Fitting a minibinder to a Maribacter immunity protein

How does a small helical protein grip a surface where flexible, positively charged lysines lie among polar loops and exposed nonpolar side chains? That is the problem posed by this target, a contact-dependent growth inhibition system immunity protein from Maribacter. Every structure and every effect on binding described here is predicted by computation, not measured.

Target sequence: MKKSIGTYQLGEIIIIHPKKGTESVAVLAEPIYQLNIKESPSKIGSIIRRCIEAYIDGDERYDKEKWKKVNDPLVKLTGLKNSNEFFKNVLNPQVVLINGVIHFCPRENHGIKKGFKKTDYPNIELDYSNATDEDLGNALLKALELSSIK

Starting binder: MEEILEELFKSFLELSDDEGVYLSDDEIDFLWELIYESLSFFTDDDPENMSIVANLVQDRVDEYAEFSDNKKVAKFLRKLADKLLDYLEKIIEK

The two are predicted to dock like this:
């Protein structure tokens, strides 16, 4: 059993949102939460938990037009010119709950043509049923710290 | 499109043999679907398309490879993601 969420840092802003499953990858689902990076780890963690619990199972096959629009809400939220401006400027660790363990996976941003690649840093892993909101928030903040823009 | 898909798929399977990476039936199916989806969504006339496809490829590979029991296959699939994106980038730059 697997649930994932979207997490980004753009400057001093942290963005967290639930996802919904497709036949391919999980994609953005609403609502999208925007927090300041100075927010308490407990608040950040409560949003992480809320997004995990809001995960929507699904296996819909998206066509090309639907794929082009999946991230439009992120561009609109940030007021940036387009999705390229968003994705070239963010940290984007992977966050996924699988078999009771939540993984926070640092990633390197290699630009819009190469995407986000896993680092050699180990994942930060927590037992989800026992993790506090503070634990979850600190894990995301650490994964963001270990992430980079190349 | 079907010829490019089959050529890329065959090329990636040959690379797996050359590197001694043995793919299960599920991993072979995943590889086919990765190439198929990438080519189906790719277009060279929209400057935002490449980032969407790149993110899809990396996310798809990460969701499959990161939680795979086989770290050799995981590393290989990430390598294939890079090669696939390199191929698509060359189409744009032609």
């Amino acid at each position: 059993m697997k649930k994932s969420i979207g997490t980004y840092q753009l400057g001093e802003i942290i963005i967290i949102h639930p996802k919904k499953g497709t036949e391919s990858v999980a994609v953005l689902a609403e609502p999208i939460y925007q927090l300041n990076i100075k927010e308490s780890p407990s608040k950040i963690g409560s949003i992480i938990r809320r997004c995990i619990e809001a995960y929507i199972d699904g296996d819909e096959r998206y066509d090309k037009e639907k794929w082009k629009k999946v991230n439009d809400p992120l561009v609109k939220l940030t007021g940036l010119k387009n999705s390229n401006e968003f994705f070239k400027n963010v940290l984007n660790p992977q966050v996924v709950l699988i078999n009771g363990v939540i993984h926070f996976c640092p990633r390197e941003n290699h630009g819009i043509k190469k995407g986000f690649k896993k680092t050699d840093y180990p994942n930060i892993e927590l037992d989800y049923s026992n993790a506090t909101d503070e634990d979850l928030g600190n894990a995301l903040l650490k994964a963001l710290e270990l992430s980079s823009i190349k | 499109m079907e010829e490019i898909l089959e050529e890329l798929f065959k090329s990636f399977l040959e690379l797996s043999d050359d590197e001694g990476v043995y793919l299960s039936d599920d991993e072979i199916d995943f590889l086919w679907e990765l190439i198929y989806e990438s080519l189906s969504f790719f277009t060279d006339d929209d400057p935002e398309n490449m980032s969407i496809v790149a993110n899809l490829v990396q996310d798809r590979v990460d969701e499959y490879a990161e939680f795979s029991d086989n770290k050799k296959v995981a590393k290989f699939l990430r390598k294939l993601a890079d090669k696939l994106l390199d191929y698509l980038e060359k189409i744009i730059e032609k």

Each variant is compared with the parent sequence, the best design so far, which stays in place unless surpassed. Mutations always name binder residues.

Q: Binder Phe41 (helix 2) rests on target Lys64 and Trp67, Leu56 and Arg60 (helix 3) touch Trp67 and Ser24/Val25 respectively, and Asp82 (helix 4) pairs with Lys117. How does p.Phe41Leu + p.Leu56Tyr + p.Arg60Asn + p.Asp82Tyr fare?

A: It is far inferior by the score. Leu41 and Tyr56 still reach target Trp67, but both hydrogen bonds to Ser24 and the Lys117 salt bridge disappear. These polar losses may outweigh the packing.

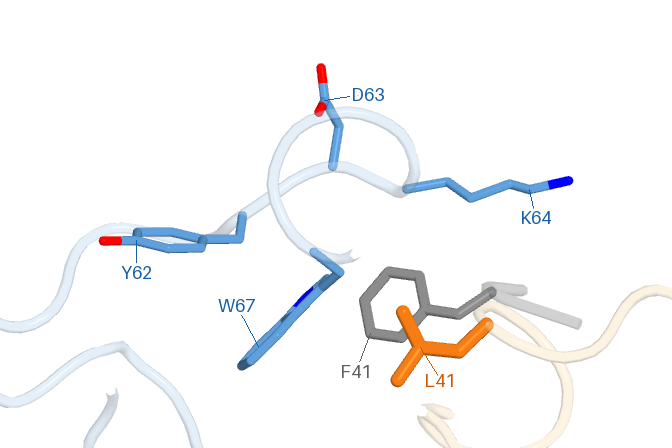
The site of p.Phe41Leu near target Lys64 and Trp67, with the old side chain gray, the new one orange and target residues blue. These views use one predicted model apiece and draw its polar contacts as dashes; the discussion ignores those that don't recur across predictions.

Q: Binder loop residue Asp46 grazes target Lys68. In helix 3, Ala54 meets Lys113 and Lys114, Gln58 bonds to the Lys114 backbone, and Glu63 brushes Lys2. What follows from p.Asp46Pro + p.Ala54Ser + p.Gln58Gly + p.Glu63Phe?

A: The score marks it as greatly inferior. No reliable placement emerges, so contacts cannot explain why.

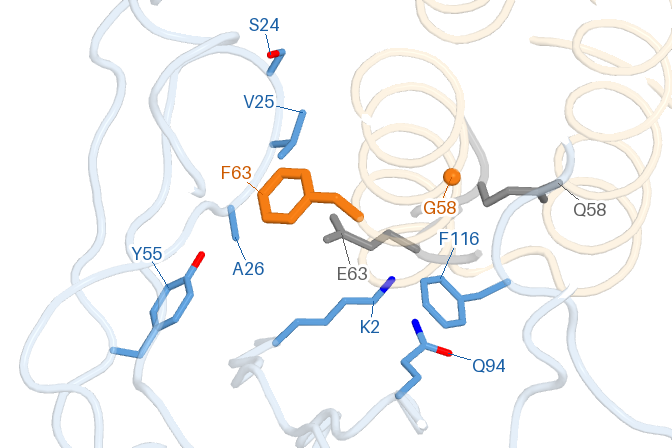
The mutations p.Glu63Phe and p.Gln58Gly, with target Lys2, Val25 and Phe116.

Q: In binder helix 3, Met50 lies against target Lys113 and Glu66 hydrogen-bonds to Asn123. What does p.Met50Asp + p.Glu66Leu do?

A: Superior by the score, it becomes the parent sequence. Asp50 touches target Ile112 and Lys113, while Leu66 settles on strand residues Val96, Ile98 and Cys105. That nonpolar patch plausibly prefers an uncharged neighbor, though either mutation could be responsible.

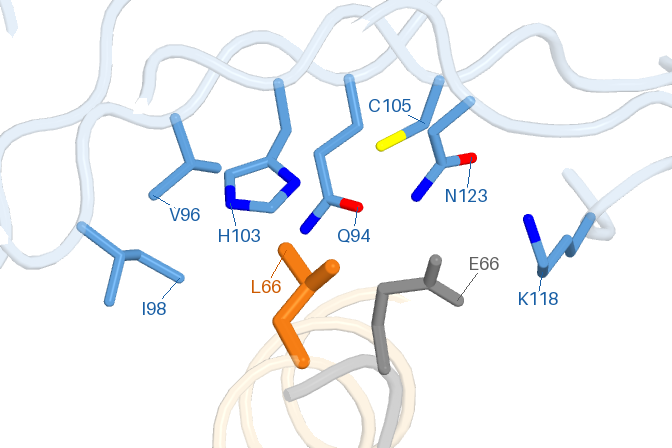
The mutation p.Glu66Leu, with target Val96, Ile98, Cys105 and Asn123.

Q: Binder Phe41 and Leu56 share target Trp67, while Asp50 and Ala54 line the Ile112–Lys114 loop. How does p.Phe41Met + p.Asp50Glu + p.Ala54Val + p.Leu56Ile compare?

A: It ends up markedly inferior by the score. Glu50 loses target Ile112, Val54 loses Lys114, and binder Ser51 loses its backbone bond to Ile112. Larger side chains may push this loop away.

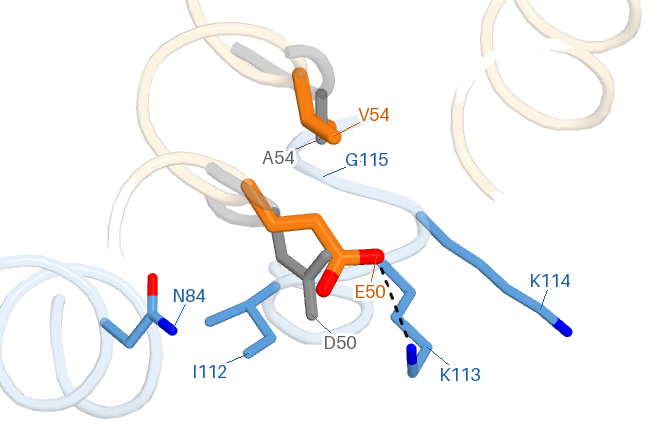
The mutations p.Ala54Val and p.Asp50Glu, with target Ile112, Lys113 and Lys114.

Q: Binder Gln58 bonds to the target's Lys114 backbone and lies along Gly115 and Phe116, while Asp86 (helix 4) pairs with Lys114. What about p.Gln58Asn + p.Asp86Met?

A: This variant is inferior by the score. Asn58 bonds to the target backbone at Lys114 and Phe116, but Met86 finds no lasting partner. The missing salt bridge and reduced packing are likely costs.

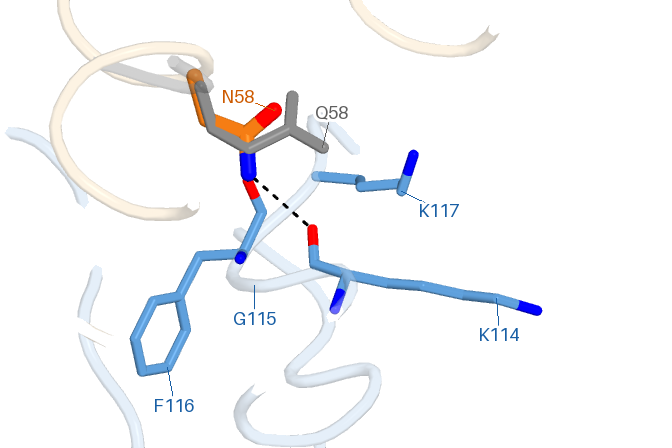
The mutation p.Gln58Asn beside target Lys114 through Lys117.

Q: Binder loop residue Asp44 forms salt bridges with target Lys64 and Lys68, and Leu56 touches Trp67. Where does p.Asp44Tyr + p.Leu56Ala land?

A: It is about level by the score and is not kept. Both new side chains barely reach the target, but binder Phe42 now meets Trp67 and Asp45 pairs with Lys68. These neighbors may compensate.

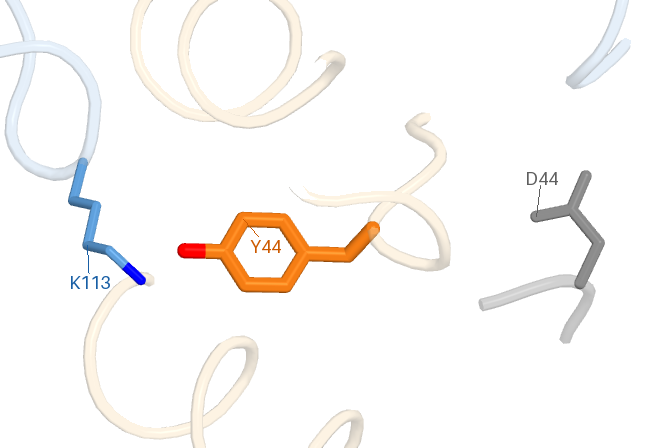
The mutation p.Asp44Tyr with target Lys113, the old binder overlaid on the new pose.

Q: Binder loop residue Asn49 skims target Lys68, and Arg78 (helix 4) leans on Lys118. What comes of p.Asn49Glu + p.Arg78Asp?

A: By the score, it is inferior. Glu49 remains peripheral, and Asp78 pairs with target Lys117 instead of touching Lys118. Binder Asp44 loses its salt bridges, but the contacts offer no clear explanation.

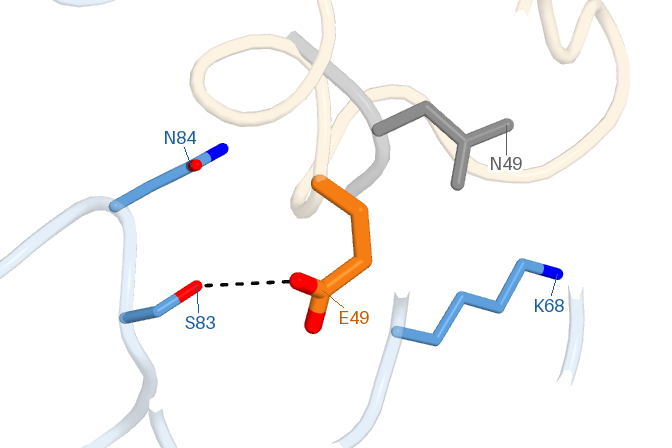
The mutation p.Asn49Glu, with target Lys68, Ser83 and Asn84.

Q: Binder Arg78 touches target Lys118, and Asp82 pairs with Lys117. How does p.Arg78Leu + p.Asp82Ile perform?

A: It is far inferior by the score, with no dependable docking. Both variants that remove Asp82 fare much worse, suggesting its charge matters, although neither isolates it.

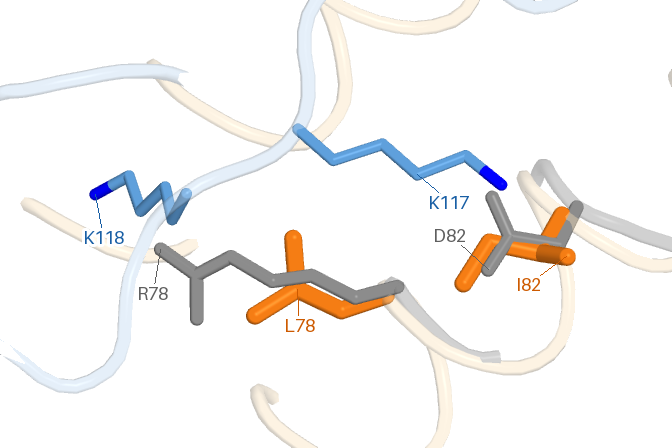
The mutations p.Asp82Ile and p.Arg78Leu, with target Lys117 and Lys118.

Q: Binder Glu37 (helix 2) bonds to target Ser24, Asn49 skims Lys68, and Asp62 and Glu63 (helix 3) pair with Arg107 and Lys2. What results from p.Glu37Asp + p.Asn49Gly + p.Asp62Glu + p.Glu63His?

A: The result is inferior by the score. Asp37 hardly reaches the target and Gly49 loses touch. Glu62 trades its salt bridge for contact with Lys118, and His63 only hydrogen-bonds and packs against Lys2. Losing these ion pairs probably contributes.

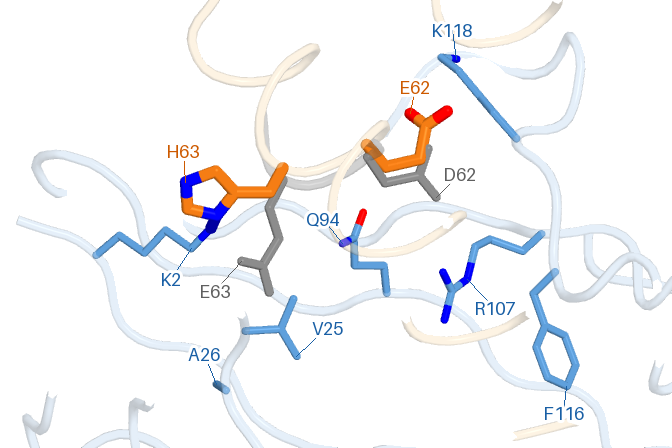
The mutations p.Glu63His and p.Asp62Glu, with target Lys2, Arg107 and Lys118.

Q: Binder Arg60 bonds to target Ser24 and touches Val25, while Glu63 pairs with Lys2. What is the effect of p.Arg60Tyr + p.Glu63Ala?

A: It proves heavily inferior by the score. Tyr60 keeps target Val25, but the Lys2 salt bridge and both Ser24 hydrogen bonds vanish. As with Asn60, packing alone seems a poor substitute for arginine's long polar reach.

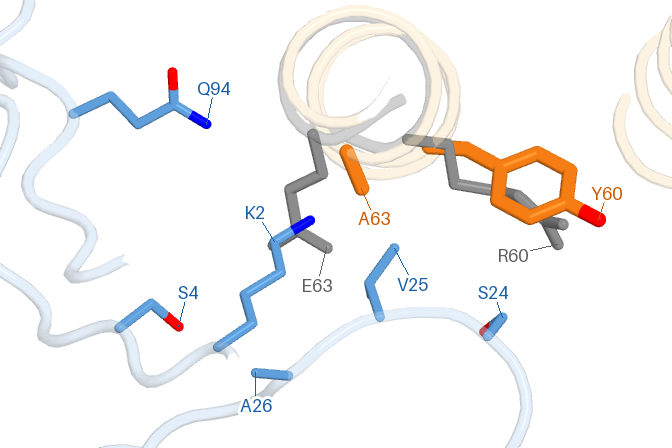
The mutations p.Arg60Tyr and p.Glu63Ala, with target Lys2, Ser24 and Val25.

Q: Binder Asp50 and Gln58 lie along the target's Ile112–Phe116 stretch. How does p.Asp50Glu + p.Gln58Thr turn out?

A: The score rates it inferior. Glu50 again misses target Ile112, and Thr58 loses the Lys114 backbone bond. Threonine is probably too short to do glutamine's job.

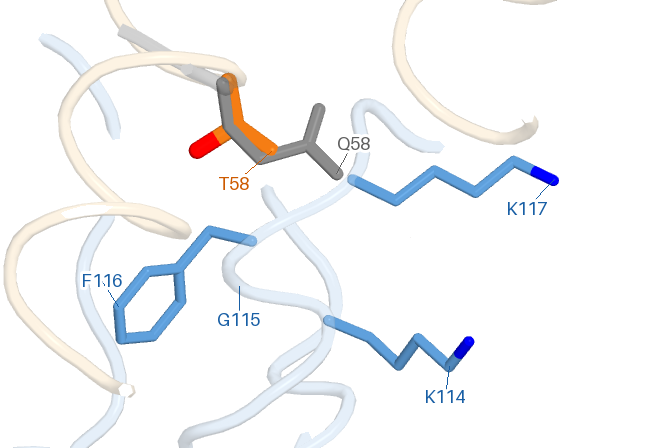
The mutation p.Gln58Thr, with target Lys114, Gly115 and Phe116.

Q: Binder Phe41 and Asp44 engage target Lys64, with Trp67 and Lys68 respectively. Loop residue Glu48 grazes Asn82 and Asn84, and Asp50 touches Ile112 and Lys113. What happens with p.Phe41Leu + p.Asp44Tyr + p.Glu48Asp + p.Asp50Ser?

A: It is superior by the score, and all four mutations carry forward. Leu41 keeps target Trp67 and Tyr44 has no steady partner. Asp48 bonds to Asn82 and Asn84, Ser50 to Asn84, and binder Asn49 to Ser83. Short polar residues plausibly let this turn sit closer.

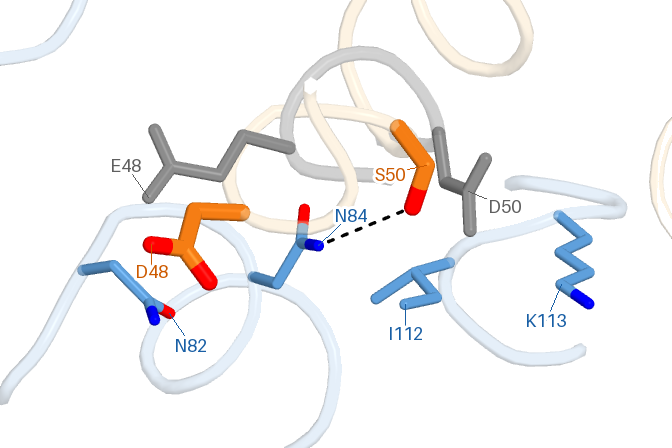
The mutations p.Glu48Asp and p.Asp50Ser, with target Asn82, Asn84, Ile112 and Lys113.

Q: Binder Glu37 bonds to target Ser24, and Phe67 (helix 3) rests on Lys2 and Ile98. How does p.Glu37Phe + p.Phe67Gln measure up?

A: The pair is superior by the score and enters the parent sequence. Phe37 packs against target Ser24 and Trp67, Gln67 keeps only glancing contact, and binder Asn55 reaches Phe87. Aromatic contact with the tryptophan may repay the lost hydrogen bond, though neither mutation is tested alone.

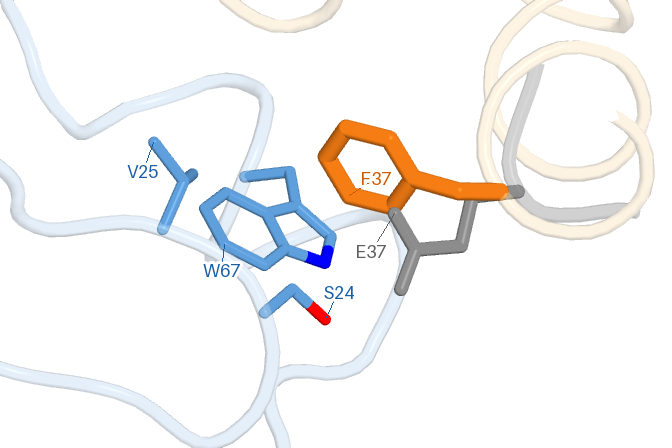
The mutation p.Glu37Phe, with target Ser24, Val25 and Trp67.

Q: Binder loop residue Asp45 has no steady partner, and Asp59 (helix 3) pairs with target Arg107. What does p.Asp45Leu + p.Asp59Glu bring?

A: It is inferior by the score. Leu45 touches target Lys68 and Glu59 pairs with both Lys19 and Arg107, yet binder Asp48 and Asn49 lose contacts along Asn82–Asn84. Disturbing that turn may cost more than an extra salt bridge gains.

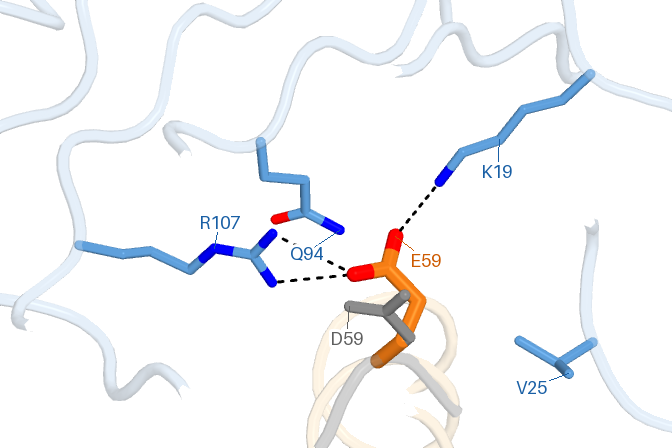
The mutation p.Asp59Glu, with target Lys19, Val25 and Arg107.

Q: Binder Tyr44 brushes target Lys64 and Lys68, Asp48 holds Asn82 and Asn84, Leu56 touches Trp67, and Gln67 grazes Lys2 and Ile98. What of p.Tyr44Glu + p.Asp48Glu + p.Leu56Phe + p.Gln67Phe?

A: By the score, this combination is inferior. Glu44 finds no partner, Glu48 keeps bonds to the target, and Phe67 regains its packing. Phe56 turns toward Ser24 and Val25, and both it and binder Phe37 lose Trp67, a possible cause alongside lost hydrogen bonds from Ser50 and Ser51.

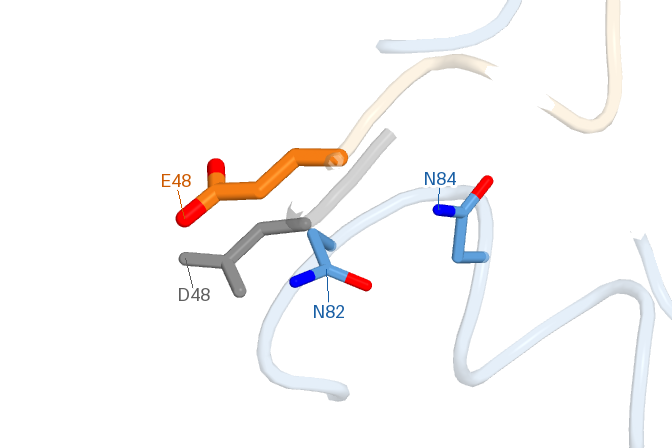
The mutation p.Asp48Glu, with target Asn82 and Asn84.

Q: Binder Leu66 covers target Val96, Ile98, His103 and Cys105, while Leu80 (helix 4) makes no steady contact. How does p.Leu66Gln + p.Leu80Ile do?

A: It is roughly tied by the score and is not adopted. Gln66 still touches target Val96 and Ile98, and Ile80 stays off the interface. The patch apparently accepts a neutral polar side chain too.

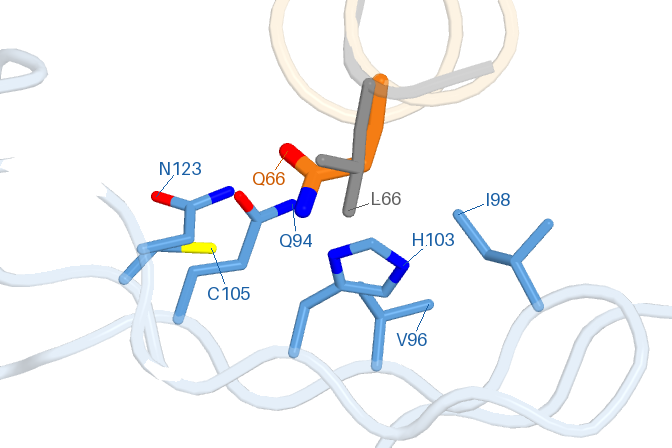
The mutation p.Leu66Gln, with target Val96, Ile98, His103 and Cys105.

The best design overall is p.Glu37Phe + p.Phe41Leu + p.Asp44Tyr + p.Glu48Asp + p.Met50Ser + p.Glu66Leu + p.Phe67Gln. It is far superior to the start by the score, with a confidently predicted interface.

Final binder: MEEILEELFKSFLELSDDEGVYLSDDEIDFLWELIYFSLSLFTYDDPDNSSIVANLVQDRVDEYALQSDNKKVAKFLRKLADKLLDYLEKIIEK

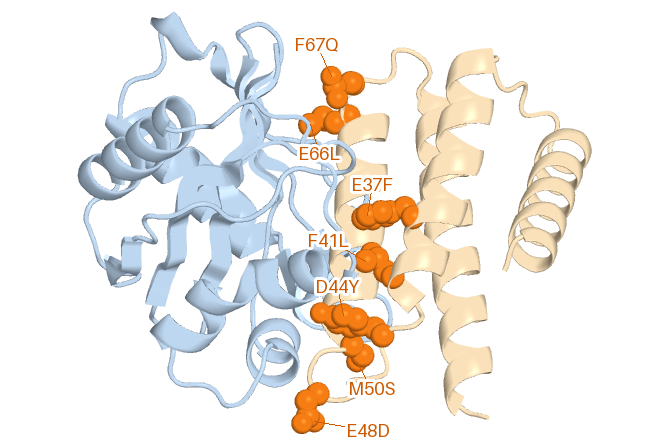
The final complex, with the target pale blue, the binder pale orange and side chains that differ from the start as orange spheres.

Although mutations are never tested singly, the predictions favor a consistent pattern. Binder acids meet the target's positive charges: Asp59 and Asp62 at Arg107, Glu63 at Lys2, Asp82 at Lys117, and Asp86 and Glu89 at Lys114. Long polar Gln58 and Arg60 bond to the backbone of target loops, with small Ala54 tucked beside Lys113 and Lys114. Short polar residues at binder positions 48–51 hold target Asn82–Asn84. Nonpolar Phe37, Leu41 and Leu56 surround target Trp67, and an uncharged residue at position 66 covers Val96 and Ile98.

The predictions disfavor removing those acids, shortening Gln58, replacing Arg60, and enlarging Ser50 or Ala54. They also caution against adding a salt bridge at the expense of contacts elsewhere.